Mutating a nanobody against glutathione S-transferase

The target is glutathione S-transferase from Passeriformes, possibly a single domain of it: LFQQVPMVEIDGMKMVQTRAIANYISTKYNLYGKDLKERALIDMYVEGMFDLNELLMTYVIQPADKKEQHYANMMDKTENRYFPVFEKVLKDHGKDFLVGNQLSRADVQLLEIILMVEEWEPGILAKFPLLQVNEWAV

The starting nanobody, numbered sequentially like the target rather than by an antibody scheme, is: EVKLVESGGGLVQPGGSLRLSCAASGSISGPSIMGWYRQTPGKQRDLVADIYRYGGPKYGDSVKGRFTISRDNTKNTVYLQMNSLKPEDTAVYYCYGEYPPLPEYWGQGTQVTVSS

This is the structural model for those sequences.
Amino acid sequence: LFQQVPMVEIDGMKMVQTRAIANYISTKYNLYGKDLKERALIDMYVEGMFDLNELLMTYVIQPADKKEQHYANMMDKTENRYFPVFEKVLKDHGKDFLVGNQLSRADVQLLEIILMVEEWEPGILAKFPLLQVNEWAV
Amino acid sequence: EVKLVESGGGLVQPGGSLRLSCAASGSISGPSIMGWYRQTPGKQRDLVADIYRYGGPKYGDSVKGRFTISRDNTKNTVYLQMNSLKPEDTAVYYCYGEYPPLPEYWGQGTQVTVSS
Repeated sequence: LFQQVPMVEIDGMKMVQTRAIANYISTKYNLYGKDLKERALIDMYVEGMFDLNELLMTYVIQPADKKEQHYANMMDKTENRYFPVFEKVLKDHGKDFLVGNQLSRADVQLLEIILMVEEWEPGILAKFPLLQVNEWAV
Repeated sequence: EVKLVESGGGLVQPGGSLRLSCAASGSISGPSIMGWYRQTPGKQRDLVADIYRYGGPKYGDSVKGRFTISRDNTKNTVYLQMNSLKPEDTAVYYCYGEYPPLPEYWGQGTQVTVSS
């Protein structure tokens, strides 16, 4: 009956919600790119990741008789729509990070999603070698 | 609704072989984890083997080197090849499937009897 989301203490503050925590850390460590162009790319990638995150989180609250169909749909989209896009972004840059050859808010968000998907479907990154490299670099 | 349907159990002599099959019906992609547990009367179910959709197999210690689990993802079917069977392998074998963290599914069980 108490709070169902993780609580984290950062710099003397108690925080909930992964997005708020990631945004706080990104502001503290200046992870929003070096200029307006990089910031726009970071924001665009993060919005795409939020779309996937919403799909994944909806699985958690599905009724039991709907979970397996939702799982199939969300993993199909992860593997065939979202992860290929981010793999291509990394390939086109030839670097370990999504934007600007250094860690950004986009990489932090991607890591959160990758860890969640791998918990449920170990081995899914086998065909995404650049996502694996990004996971290690973050 | 996902349903796990086992086949392939039976009576076999020591040293013989059996191949169990379990198909996951009612789902397009099947469970992320599929595998087998076994139970003898009066004991808890013990892991025999499991396998992830994209990962390699795990085996219980008593069956390593004798049993092989494999999976056909296009048919959502897991197979257990049981070689060099011993009387100690006599048990009800239950197919298991999981979409982590939930839900979990269990088959009805199939009897394997290893006896002269």

All structures and binding effects described here are inferred by computation, and none has been observed.

What does S29Y, in the nanobody's CDR1 loop, do in the first round? Result: predicted binding is improved. The serine only grazes target A72, whereas the tyrosine lies against Y71, A72 and M75 on a target helix and hydrogen bonds to E79. Its ring probably covers nonpolar surface that serine cannot reach, with the hydroxyl finding a polar partner at the edge. Elsewhere, binder Y54 loses its packing on target E121, and binder P101 on target W120. S29Y is carried into the working design.

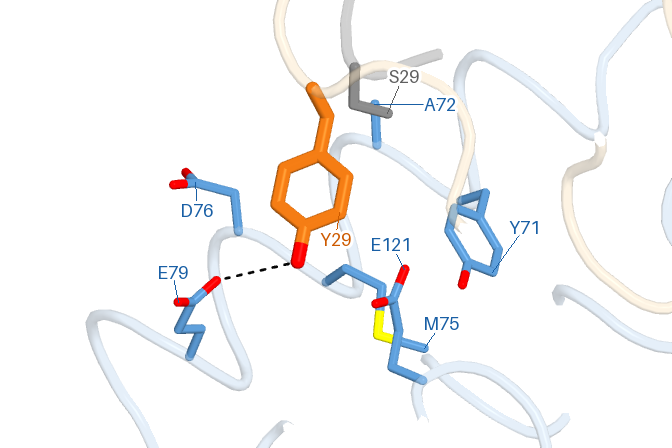
S29Y beside target Y71, A72, M75 and E79, with the old side chain gray, the new one orange and target residues blue. Throughout, dashed lines are the polar contacts of just the one model drawn; the description keeps to bonds found in a majority of the models.

How does Y99D, in CDR3, compare with that working design? Result: the predicted effect is strongly negative. The tyrosine packs against target E68 and Y71, and with aspartate the model cannot place the nanobody reliably. Losing a broad ring while bringing a negative charge near E68 is a plausible cause. Y99 stays.

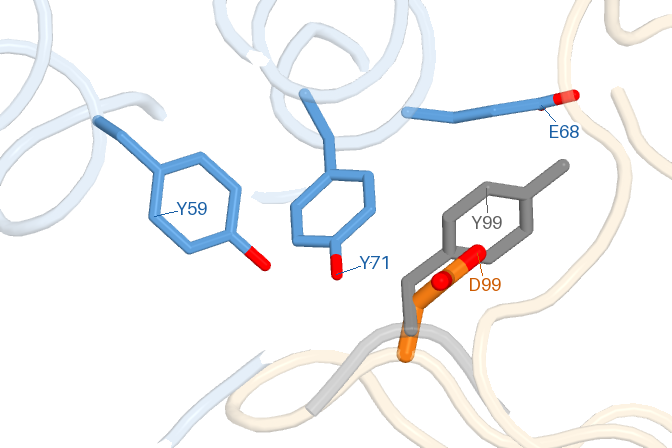
Y99D overlaid on the earlier pose, with target Y59, E68 and Y71.

What happens with S27N+R53L, in CDR1 and CDR2? Result: the variant is far less likely to bind, by the model. Binder S27 only brushes target E68, while binder R53 lies against target E121 and forms a salt bridge with it. Leucine cannot pair with that charge, which may matter, but the complex is too uncertain to read and either mutation could be responsible. Neither is kept.

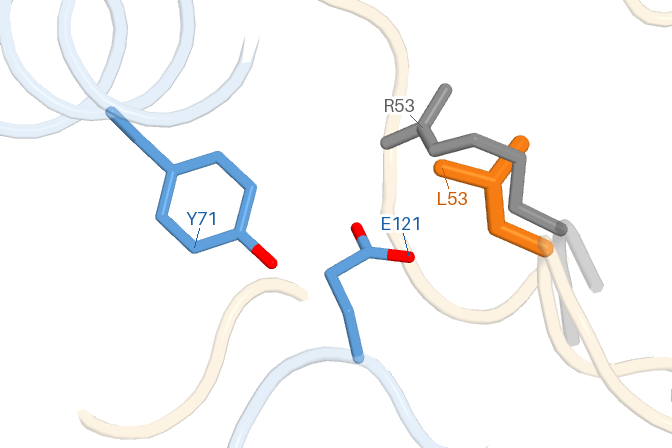
R53L overlaid on the earlier pose, with target Y71 and E121.

What about Y54W, exchanging one aromatic residue for another in CDR2? Result: predicted binding is greatly reduced. The tyrosine hydrogen bonds to target E79 and nestles against E79, G123 and I124. Tryptophan is bulkier and carries its hydrogen bond donor in a different place, so it may be unable to fit and reach E79 at once. No dependable arrangement emerges, and Y54 is retained.

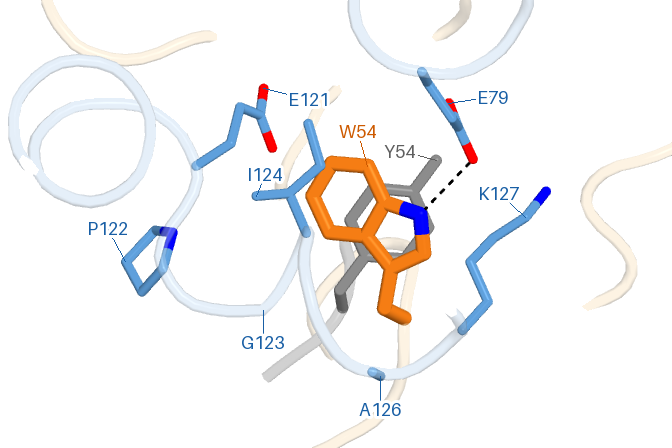
Y54W among target E79, G123, I124 and K127.

How does the nanobody respond to S32K+L102F, in CDR1 and CDR3? Result: the predicted effect is large and negative. Binder S32 hydrogen bonds to target E121 and the backbone of W120, and the backbone of binder L102 bonds to target Y59. Lysine might seem a natural partner for E121, but it needs much more room than serine, and phenylalanine adds bulk too. Crowding is a possibility, though with no reliable pose the two effects cannot be separated. The pair is dropped.

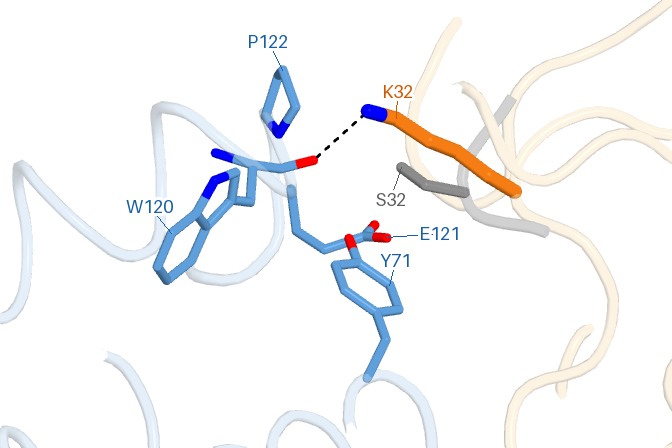
S32K near target Y71, W120 and E121.

What does a small polar side chain do in CDR2, as in Y54N? Result: the design is less likely to bind, by the model. Asparagine can form hydrogen bonds, but it is probably too short to reach target E79 while covering G123 and I124 as tyrosine does. Its actual contacts remain uncertain, and the working design keeps Y54.

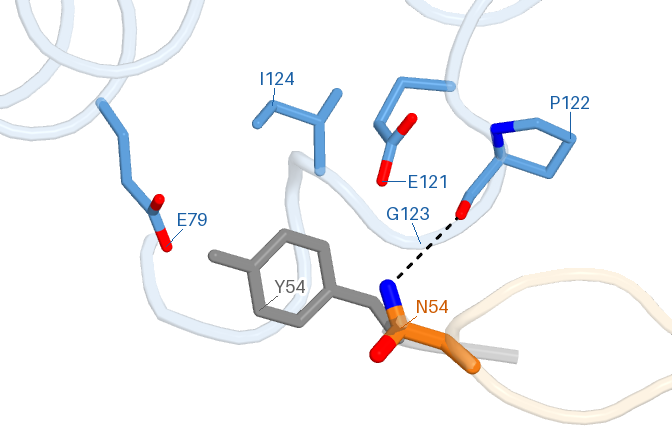
Y54N with target E79, G123 and I124.

And Y54T, which puts a hydroxyl on a short, branched side chain? Result: predicted binding is sharply reduced. Threonine holds its hydroxyl close to the backbone, whereas tyrosine presents it to target E79 from the far end of a ring. Both reach and packing surface are presumably lost, and the model finds no convincing pose. The mutation is set aside.

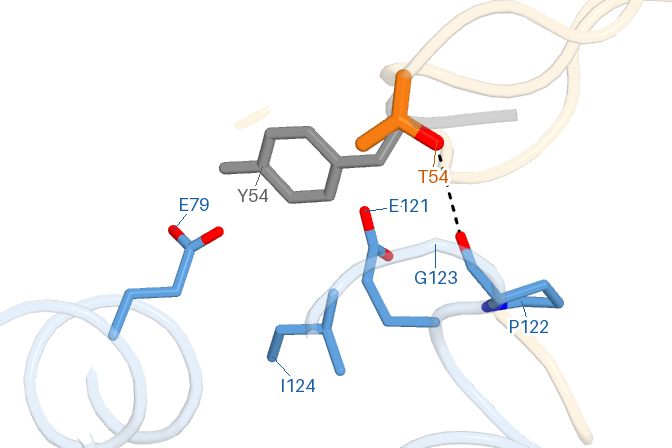
Y54T with target E79, G123 and I124.

What follows from S32F alone, in CDR1? Result: the model makes binding much less likely. Phenylalanine cannot reproduce the serine's hydrogen bonds to target W120 and E121, and no trustworthy placement is found. Lysine and phenylalanine differ in chemistry but are both large, which suggests that space here is tight. S32 remains for this round.

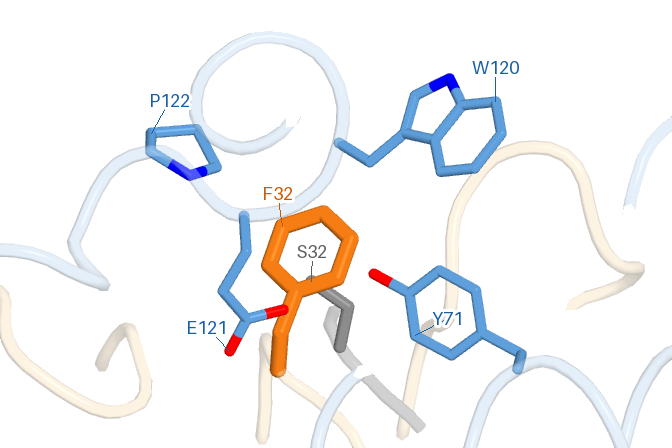
S32F near target Y71, W120 and E121.

How does S27H+R53Y, across CDR1 and CDR2, fare? Result: the predicted effect is heavily negative. Tyrosine cannot preserve the salt bridge from binder R53 to target E121, and histidine enlarges a residue that previously just skimmed target E68. The resulting complex is poorly defined. Because position 27 again changes alongside position 53, the loss cannot be assigned to the salt bridge, and both mutations are discarded.

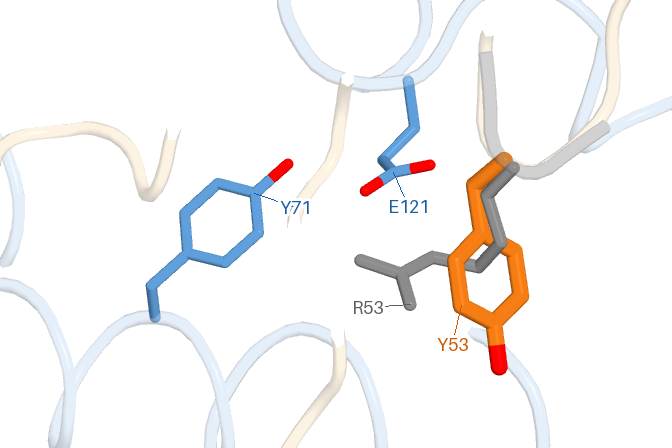
R53Y overlaid on the earlier pose, with target Y71 and E121.

What does S27R do by itself in CDR1? Result: predicted binding falls steeply. Arginine near target E68 looks attractive on charge alone, yet the model settles on no clear pose. The serine's faint contact does not explain this, though a small residue may be needed for the shape of the loop. Position 27 is therefore sensitive on its own, and might also account for the losses in the rounds that changed R53. S27 stays.

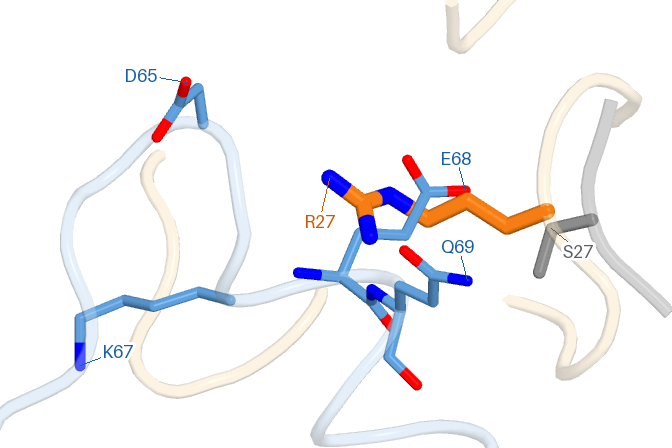
S27R overlaid on the earlier pose, with target D65, K67, E68 and Q69.

What about the neighboring CDR2 mutations Y54V+G55V? Result: predicted binding is reduced. Valine at 54 has neither the tyrosine's hydroxyl for target E79 nor its broad face for G123 and I124. Binder G55 makes only glancing contact with target P122, but valine there would restrict the backbone. Either change could contribute, the new contacts are unresolved, and neither is carried forward.

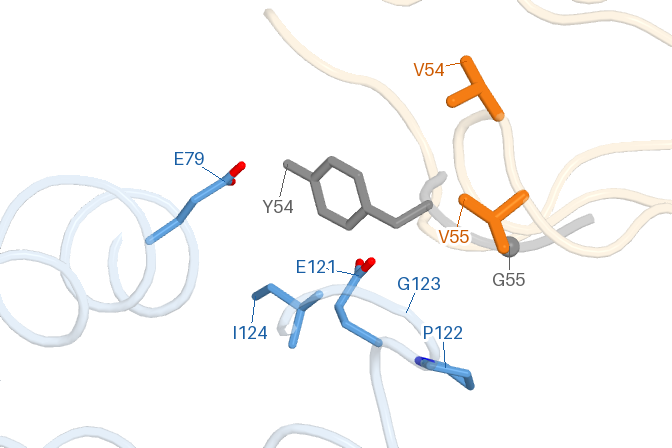
Y54V+G55V overlaid on the earlier pose, with target E79, P122, G123 and I124.

Where does Y29V+Y52R, in CDR1 and CDR2, lead? Result: this variant is much less likely to bind, by the model. Binder Y29 covers target Y71, A72 and M75 and bonds to E79, a span that valine is unlikely to match. Binder Y52 rests on target P122, and arginine replaces a favorable type of ring contact with a flexible, charged chain. With no credible pose, the cost of each is unknown. Both tyrosines stay.

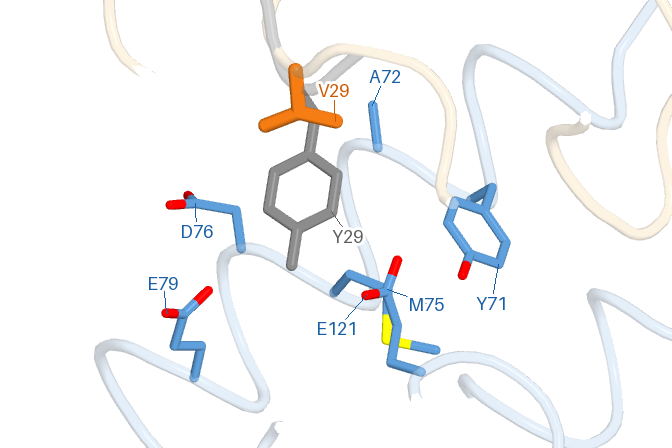
Y29V overlaid on the earlier pose, with target Y71, A72, M75 and E79.

What does P101G do in CDR3? Result: the predicted effect is positive. The proline only grazes target Y59 and W120, and the glycine only grazes K67, so the larger changes lie elsewhere. Binder I28 now packs on target A72 and D76, and binder Y29 on target E121. Meanwhile, hydrogen bonds are lost from binder S32 to the target W120 backbone and from the binder L102 backbone to target Y59. Glycine's freedom may let the nanobody settle with CDR1 closer to the helix. P101G joins the working design.

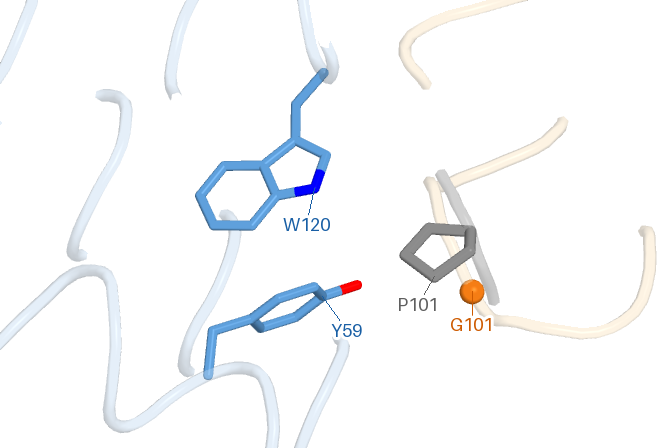
P101G with target Y59 and W120.

How does S32A+E98K, in CDR1 and CDR3, compare with the updated design? Result: binding becomes more likely, by the model. Binder S32, by now hydrogen bonded to target Y71 and E121, gives way to an alanine that lightly touches Y71, W120 and E121. Position 98 has no consistent target contact as either glutamate or lysine. Binder L102 gains packing on target A64, while binder Y29 loses it on target E121.

These contacts do not readily explain the gain. Alanine fits the idea that position 32 needs to be small, and lysine may suit the acidic target surface from a distance, but neither mutation is tested alone. Both are carried forward.

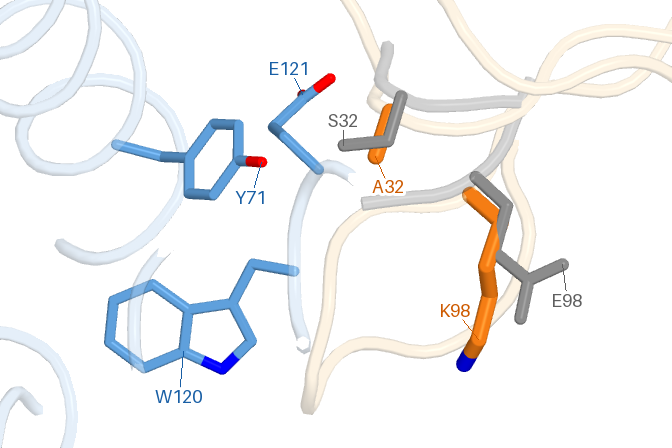
S32A+E98K, with target Y71, W120 and E121.

What does I28F do in CDR1? Result: predicted binding is essentially unchanged. Phenylalanine packs on target A72 and D76 just as isoleucine does, and binder Y54 loses a contact with target K127. The larger ring seems to find no additional useful surface, so the working design keeps I28.

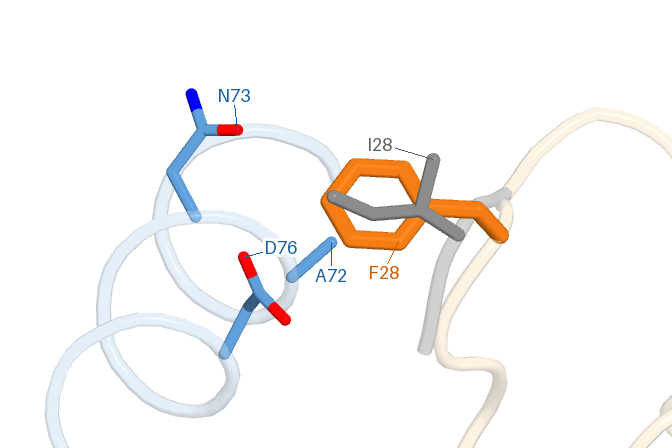
I28F with target A72, N73 and D76.

The best design overall carries S29Y+S32A+E98K+P101G. Its predicted binding is greatly improved over the start, although the modelled interface is only moderately certain.

Its sequence is: EVKLVESGGGLVQPGGSLRLSCAASGSIYGPAIMGWYRQTPGKQRDLVADIYRYGGPKYGDSVKGRFTISRDNTKNTVYLQMNSLKPEDTAVYYCYGKYPGLPEYWGQGTQVTVSS

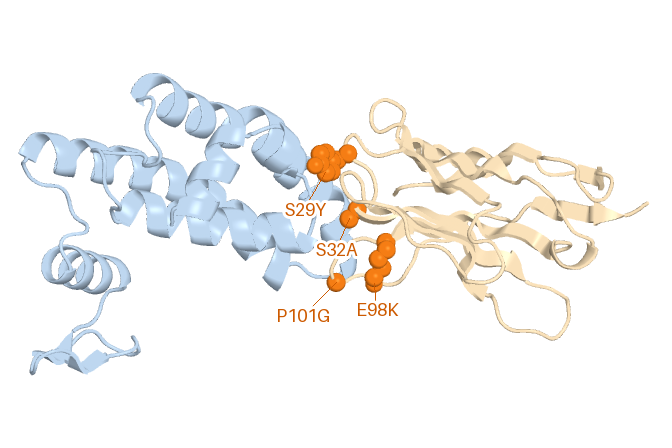
The final complex, with the target pale blue, the nanobody pale orange and the side chains that differ from the start as orange spheres.

What, then, does this target want from a binder? The predictions favor tyrosines that combine packing with a well-placed hydroxyl. Binder Y29 covers target Y71, A72, M75 and D76, binder Y54 covers target G123, I124 and K127, and both hydrogen bond to target E79. Binder Y99 adds an aromatic face against target E68 and Y71, while isoleucine or phenylalanine serves at binder position 28 against target A72 and D76.

Around this core, binder Y52 rests on target P122 and binder R53 pairs with target E121, though neither is tested alone. Binder P100 packs on target Y71 and W120 and bonds through its backbone to Y59, and binder L102 lies on target A64, K67 and E68. Binder Y105 and the backbone of framework V2 both hydrogen bond to target E68.

In the nanobody, the predictions also favor glycine at 101, serine at 27 and a small residue at 32, with alanine there supported only together with lysine at 98. They weigh against bulk at 27 or 32, aspartate at 99, and trading Y54 for a larger ring or a shorter side chain.